The target was the bacterial large ribosomal subunit protein bL25.

Target sequence: MKRISLKVMKRDTMKKSDLRKLRENDLVPGVIYGEGVKDNILISVPLKDIIDLIRLESEEDFLIELEIEKSRKKYIAVLQDEQFNPVTDEVTHIDFYSVSLDKPITSKVPIHFIGEPIGAKEGGVLFRTLYEIELEAKPLDLPSFIEVNINELKIGDSIHISDLEIPSNVKILHNPNETVVTVSTPTKEEVKVEEVPVEAEEVTQEGAETQATTQETKEKKEEKK

Starting minibinder sequence: GPLRLLGLSELHQRRKSFWRAVRAYMREKGYPEELIEKVLYKARGSVDLYAKNPEEVERRFAPFFPDEEDFEEFREFLRRYLGQ

Predicted complex (target, then binder):
């Protein structure tokens, strides 16, 4: 996974009034724990940097290199938890879990579908069966995302787990035959809409005309609609 | 390694999966990226609340959509994703 550097400040306080003052100054209280951390490390993090992490989480997986100011000690971590104000939805506390780079971890890595399939241009329906792939590897060996090119898919084509270009040092926790994405035949809704307008127009023209009074009267009423 | 994280990591992984699904949905529908970013920022804790209070979660999303039709379609997406 890619690493994002983050500078954090150590804090000594757990007092509610002091934590409120931190948040008033656009700092988010946090904690570091996990592998290689004997005692929880109390920190504060700039809110701007938390917002940047949040934006990235919606696109890809990453590790966070935590650097404590005025210290040479660095921790490689994952974002483990967030606490939110239930009224404002603002982040009020953040947990980082320190990971060992020598131990495998399991992660659901997002899929990035690239392009527009030929089958969809011809009226087929793109159906994404998986949006993420569960992988196991050492943290630095895991990809941040997996690209799947769908440009060449025709109606009736599928991409399976076995077709994916995933590094050989990564364990895939899916059946190789599992479908990732399919282009299927057009839906009945599309066909039904097309048929209804044609059928409605035809019925309207003939039915209204054959209110069969004089052609003259029928035709004028029939400009209808 | 840290398979013991799966309890806590599973919760945060569910949040990430939800945020990624919302982003994918909104991009597919052609919404502007600036709007998607606002929705995702406001939605950070919504996956945790949905099982207990789905109406409140839906109400939090409603202001971001330009009309009722767009919001109703998004609400159906939410129900399909979170209620399944």

All structures and binding effects described here were computed, not measured.

The first step, L49Y/Y81M, was predicted to be damaging. Binder position 49 made no stable contact with either side chain, while Met81 gained packing against target Tyr131. The pose moved, however, and binder Arg44 lost its salt bridges to target Glu57 and Glu82.

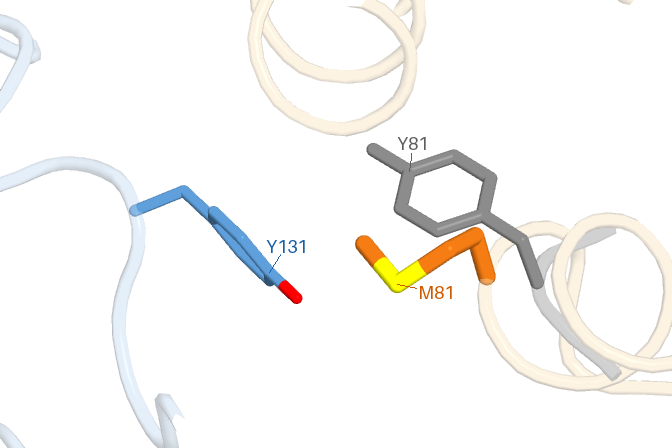
Y81M is shown beside target Tyr131, with the old side chain gray, the new one orange and target residues blue. Each close-up shows one of several predicted models, with close polar atoms joined by dashes; the description keeps to bonds found in a majority of the models.

L8Y/K16R was predicted to be tolerated, without improving on the parent sequence. In the binder's N-terminal loop, Leu8 had only grazed target Gln80, whereas Tyr8 lay against target Val78 and Leu79. Binder Arg16 kept the lysine's salt bridge to target Asp61 and added one to Glu57. Binder Arg44 again lost both bridges, perhaps offsetting these gains.

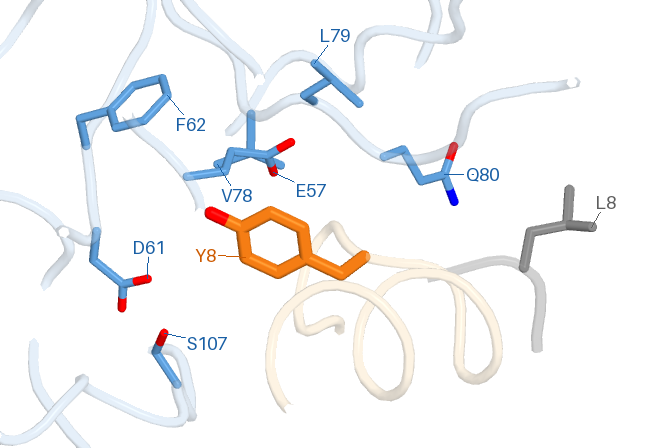
L8Y is shown near target Val78, Leu79 and Gln80, with the old binder overlaid on the new pose.

G1L/L5F left the score essentially level and was not retained. Neither binder position held a lasting contact before or after, so the added hydrophobic bulk apparently found nothing to bury against.

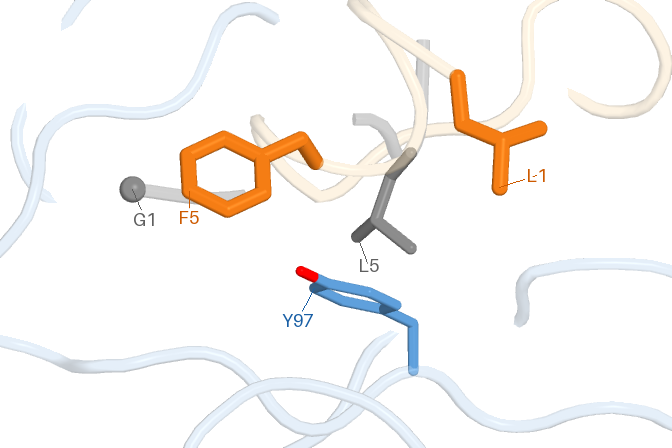
G1L/L5F is shown with target Tyr97, the old binder superposed on the new pose.

The next step, L8M/S17N, was inferior by the score. Binder Met8 gained a backbone hydrogen bond to target Gln80, and Asn17, in helix 1, preserved the serine's hydrogen bond to target Glu132. The pose shifted and binder Arg20 lost its salt bridge to that glutamate, possibly through competition with the larger Asn17.

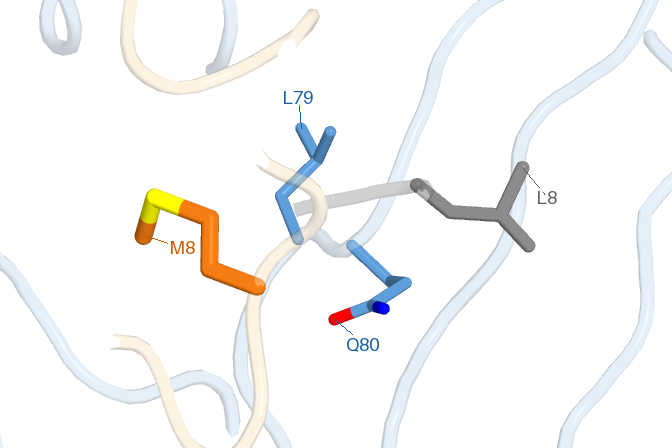
L8M appears beside target Leu79 and Gln80, with the old binder overlaid on the new pose.

L5V/Q13M was expected to hurt. Binder Val5 found a contact with target Thr106, but Met13 scarcely reached target Lys108, against which Gln13 had packed. A polar amide may suit that charged neighborhood better than methionine.

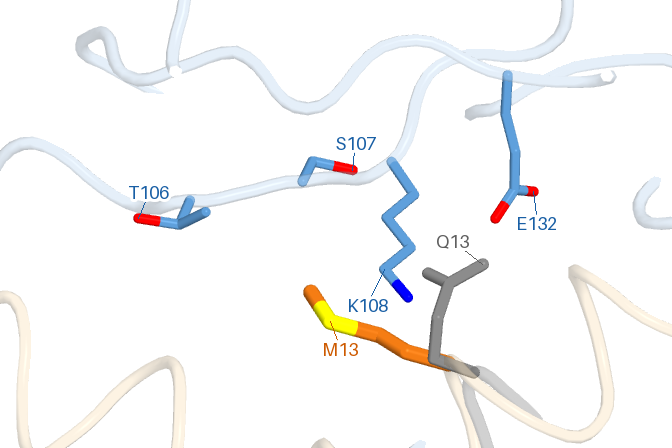
Q13M is shown near target Lys108 and Glu132.

R27Y/R44Y scored as inferior to the parent sequence. Binder Tyr27 had no counterpart to the arginine's salt bridge with target Glu59. Tyr44, in binder helix 2, still rested on target Ile54 and Phe84 but gave up the bridges to Glu57 and Glu82, and the pose moved. Removing two positive charges facing an acidic surface plausibly explained the result.

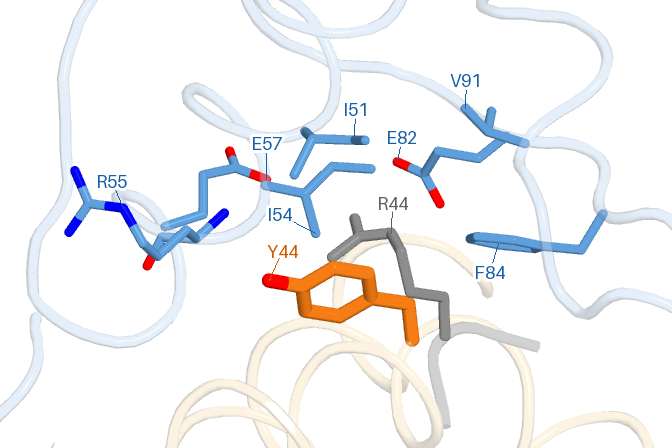
R44Y is shown among target Ile54, Glu57, Glu82 and Phe84.

R60K/Y81M was predicted to be advantageous and became the parent sequence. Lys60, in binder helix 3, kept the salt bridge to target Asp89 but lost the arginine's hydrogen bond to the Pro86 backbone, and Met81 had no stable contact. These local changes did not explain the gain, although binder Leu6 newly packed against target Ile105 and binder Gly7 formed a backbone hydrogen bond to target Gln80.

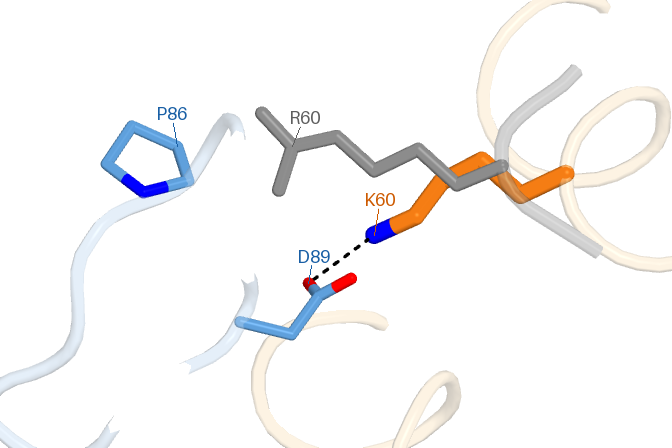
R60K appears with target Pro86 and Asp89.

H12Q/L49Y was predicted to be severely damaging. His12, in binder helix 1, had hydrogen-bonded to target Glu57 and lain along the strand from Leu79 to Glu82, while binder Leu49 only brushed target Pro86. The variant could not be placed reliably, so its contacts were unknown, but losing the well-embedded histidine was a plausible cause.

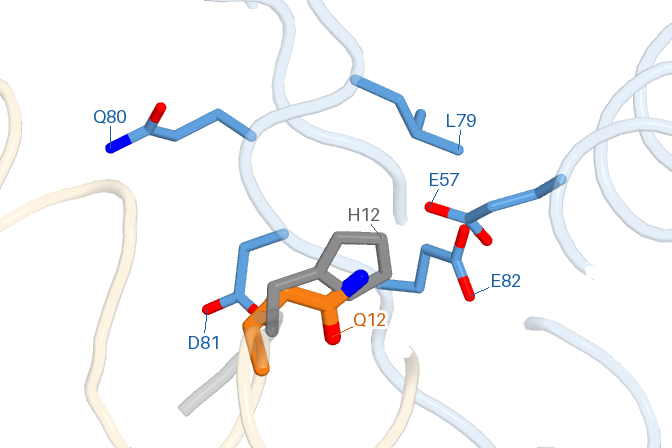
H12Q is shown with target Glu57 and Leu79 to Glu82.

H12R/R44L was far inferior by the score. Binder Arg12 covered the same strand and formed salt bridges to target Glu57 and Glu82, the partners that position 44 surrendered as leucine. Binder Leu44 packed against target Ile54 and Phe84, while binder Ser9 lost its hold on target Gln80. Moving the positive charge to position 12 apparently could not reproduce the original fit.

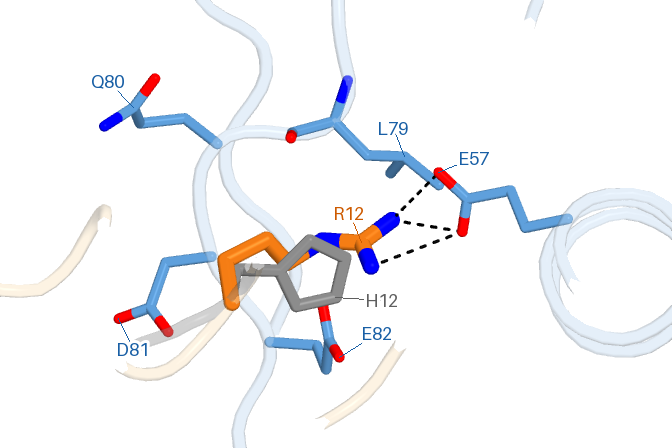
H12R appears among target Glu57, Leu79, Gln80, Asp81 and Glu82.

The step A21V/K60E was expected to hurt. Binder Val21 made fuller contact with target Tyr131 than alanine had, but binder Glu60 lost the salt bridge to target Asp89 and probably repelled it. The pose shifted, and binder Arg44 lost its bridges too.

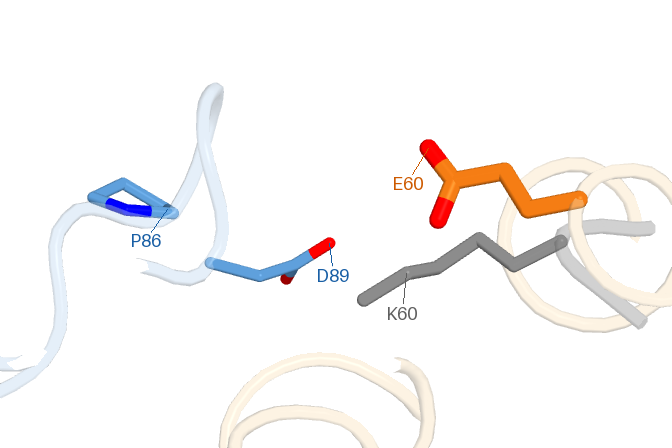
K60E is shown with target Pro86 and Asp89.

For L6F/Q13M, the prediction was one of heavy damage. Binder Leu6 had packed against target Ile105 and Thr106, whereas Phe6 merely skimmed target Tyr97. Binder Met13 maintained the contact with target Lys108, and binder Arg44 lost its bridges. The loop's weakened grip may have contributed, though neither substitution could be blamed alone.

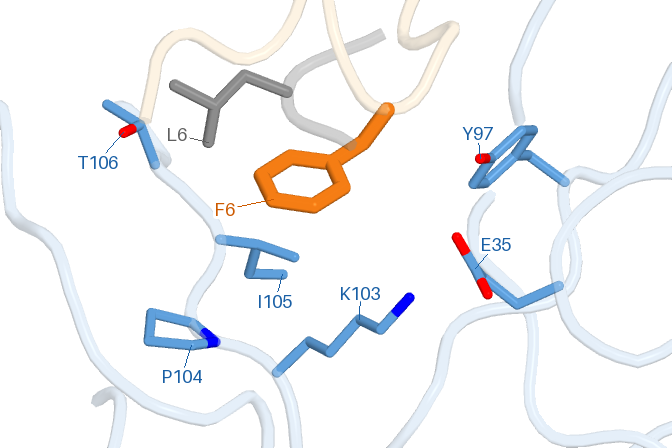
L6F is shown with target Tyr97, Ile105 and Thr106.

R27Y/R44I was expected to hurt greatly. Binder Tyr27 again abandoned target Glu59. Binder Ile44 spread across target Ile54, Phe84 and Val91, a good hydrophobic match, but could not pair with Glu57 or Glu82. Extra packing seemed a poor exchange for the charges of two arginines.

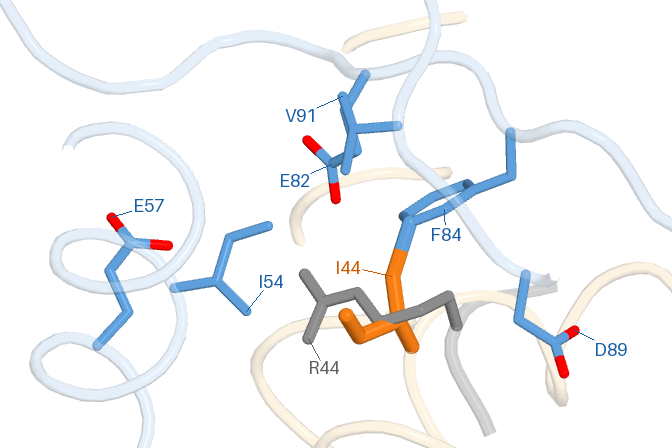
R44I is shown among target Ile54, Glu57, Glu82, Phe84 and Val91.

L8G/Y41V was superior by the score and was carried forward. Binder Gly8 gave up the leucine's packing against target Tyr97, and Val41, in helix 2, retained little of the tyrosine's contact with target Asp89. In the shifted pose, binder Ser9 paired backbone to backbone with target Gln80 and packed against Asp81. Glycine's flexibility may have helped the loop settle along this strand, although similar pairing had appeared with Tyr8 and Met8 without a net benefit.

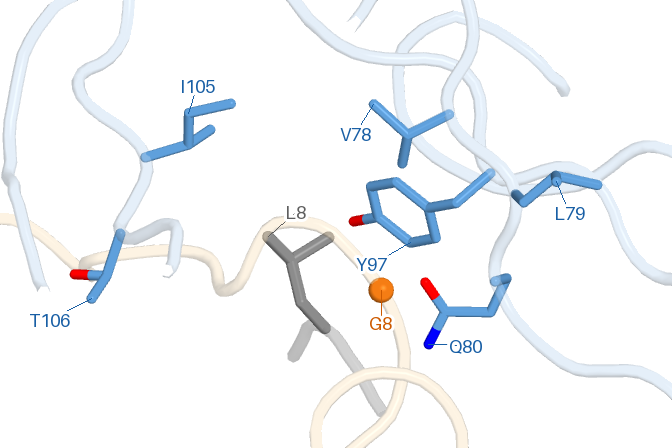
L8G appears with target Val78, Leu79, Gln80 and Tyr97.

R23W/K60R was predicted to be strongly damaging. In binder helix 1, Trp23 touched target Glu59 and His112 and hydrogen-bonded to the former, but lacked the arginine's salt bridge to Glu59 and hydrogen bond to Ser58. Binder Arg60 reproduced the lysine's contacts. The pose moved, and binder Lys16 and Arg27 also lost bridges, suggesting that the bulky indole unsettled the helix's charge pairing.

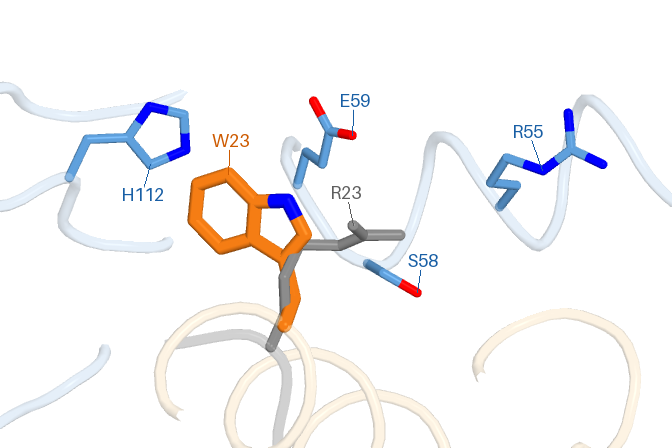
R23W is shown beside target Ser58, Glu59 and His112.

L5Q/L6F was expected to help and became the new parent sequence. Binder Gln5 kept the leucine's backbone pairing with target Thr106, hydrogen-bonded to the backbones of Ser100 and Lys103, and packed against those two residues, Val99 and Ile105. Binder Phe6 lay against Thr106, as Leu6 had. The amide's ability to bond with exposed backbone offered a likely explanation, though it was not tested alone. Phe6 had earlier appeared in a much poorer variant, so its effect may depend on its neighbors.

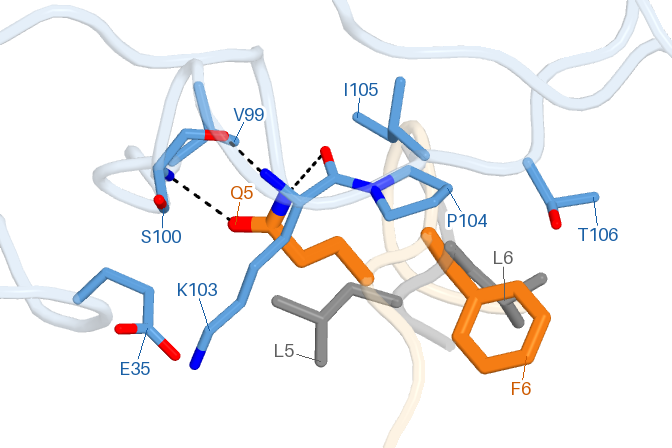
L5Q/L6F is shown with target Val99, Ser100, Lys103, Ile105 and Thr106.

By the score, Q5F/H12N was markedly inferior. Binder Phe5 retained only packing against target Thr106, losing the glutamine's hydrogen bonds. Binder Asn12, shorter than histidine, hardly reached target Leu79, Gln80 and Glu82 and lost the hydrogen bond to Glu82. Two anchors appeared to loosen together as the pose shifted.

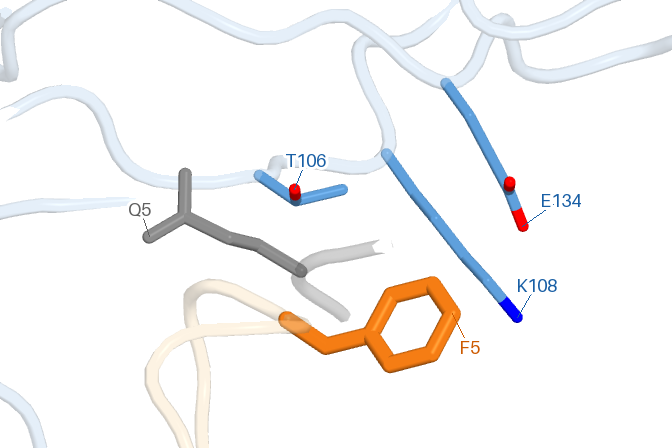
Q5F appears with target Thr106 and Lys108, the old binder superposed on the new pose.

H12W/E28D was predicted to be highly damaging. Binder Trp12 packed broadly against target Glu57 and Leu79 to Glu82, exchanging the hydrogen bond to Glu82 for one to the Leu79 backbone. Binder Asp28 preserved the salt bridge to target Arg128. The pose moved and binder Gln5 lost its bonds to target Ser100 and Lys103, so the larger ring may have displaced the loop.

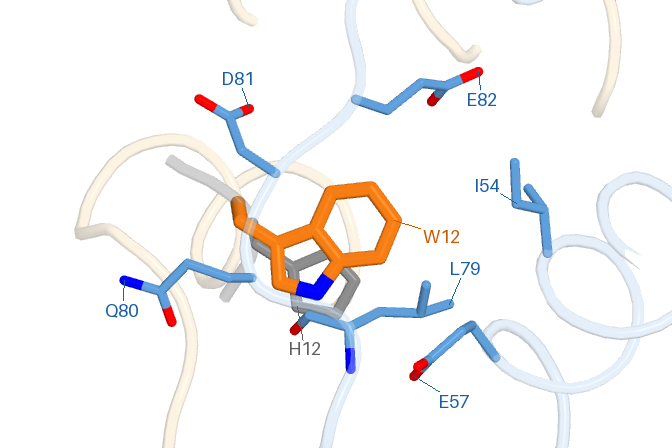
H12W is shown among target Glu57, Leu79, Gln80, Asp81 and Glu82.

The best design carried L5Q/L6F/L8G/Y41V/R60K/Y81M. It had a confidently predicted interface and was far superior to the start by the score.

Final minibinder sequence: GPLRQFGGSELHQRRKSFWRAVRAYMREKGYPEELIEKVLVKARGSVDLYAKNPEEVERKFAPFFPDEEDFEEFREFLRRMLGQ

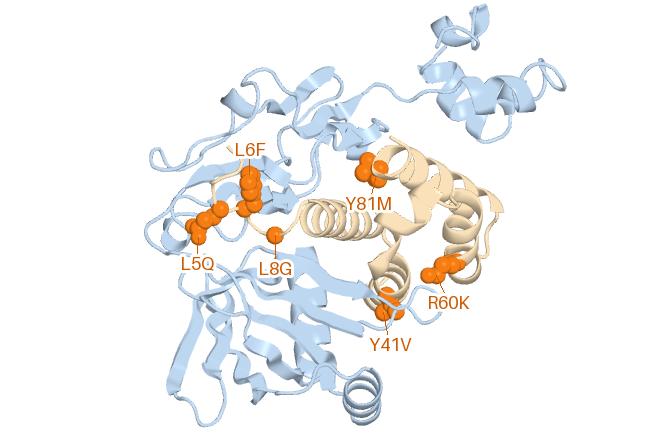
The whole final complex is shown with the target pale blue, the binder pale orange and side chains that differ from the start as orange spheres.

Overall, the predictions favored a binder whose first helix presented positive side chains to the target's acidic surface: Arg15 to Glu82, Lys16 to Asp61, Arg20 to Glu57, Asp61 and Glu132, and Arg23 and Arg27 to Glu59. Binder Trp19 supplied hydrophobic packing against target Ile54 and Phe84. At the margins, binder Lys60 met target Asp89, while binder Glu28 and Glu37 met target Arg128 and Arg55. The favored N-terminal loop had glutamine at position 5, glycine at 8, and backbone pairing with target Thr106 and Gln80.

Because substitutions came in pairs, individual preferences remained inferences. Every variant replacing binder His12 was predicted to be far worse, which argued for keeping this compact, polar ring against the target's Leu79 to Glu82 strand. The predictions also disfavored hydrophobic or aromatic replacements for binder Arg23, Arg27 and Arg44, methionine at 13, tyrosine at 49 and an acid at 60, even where such variants gained packing.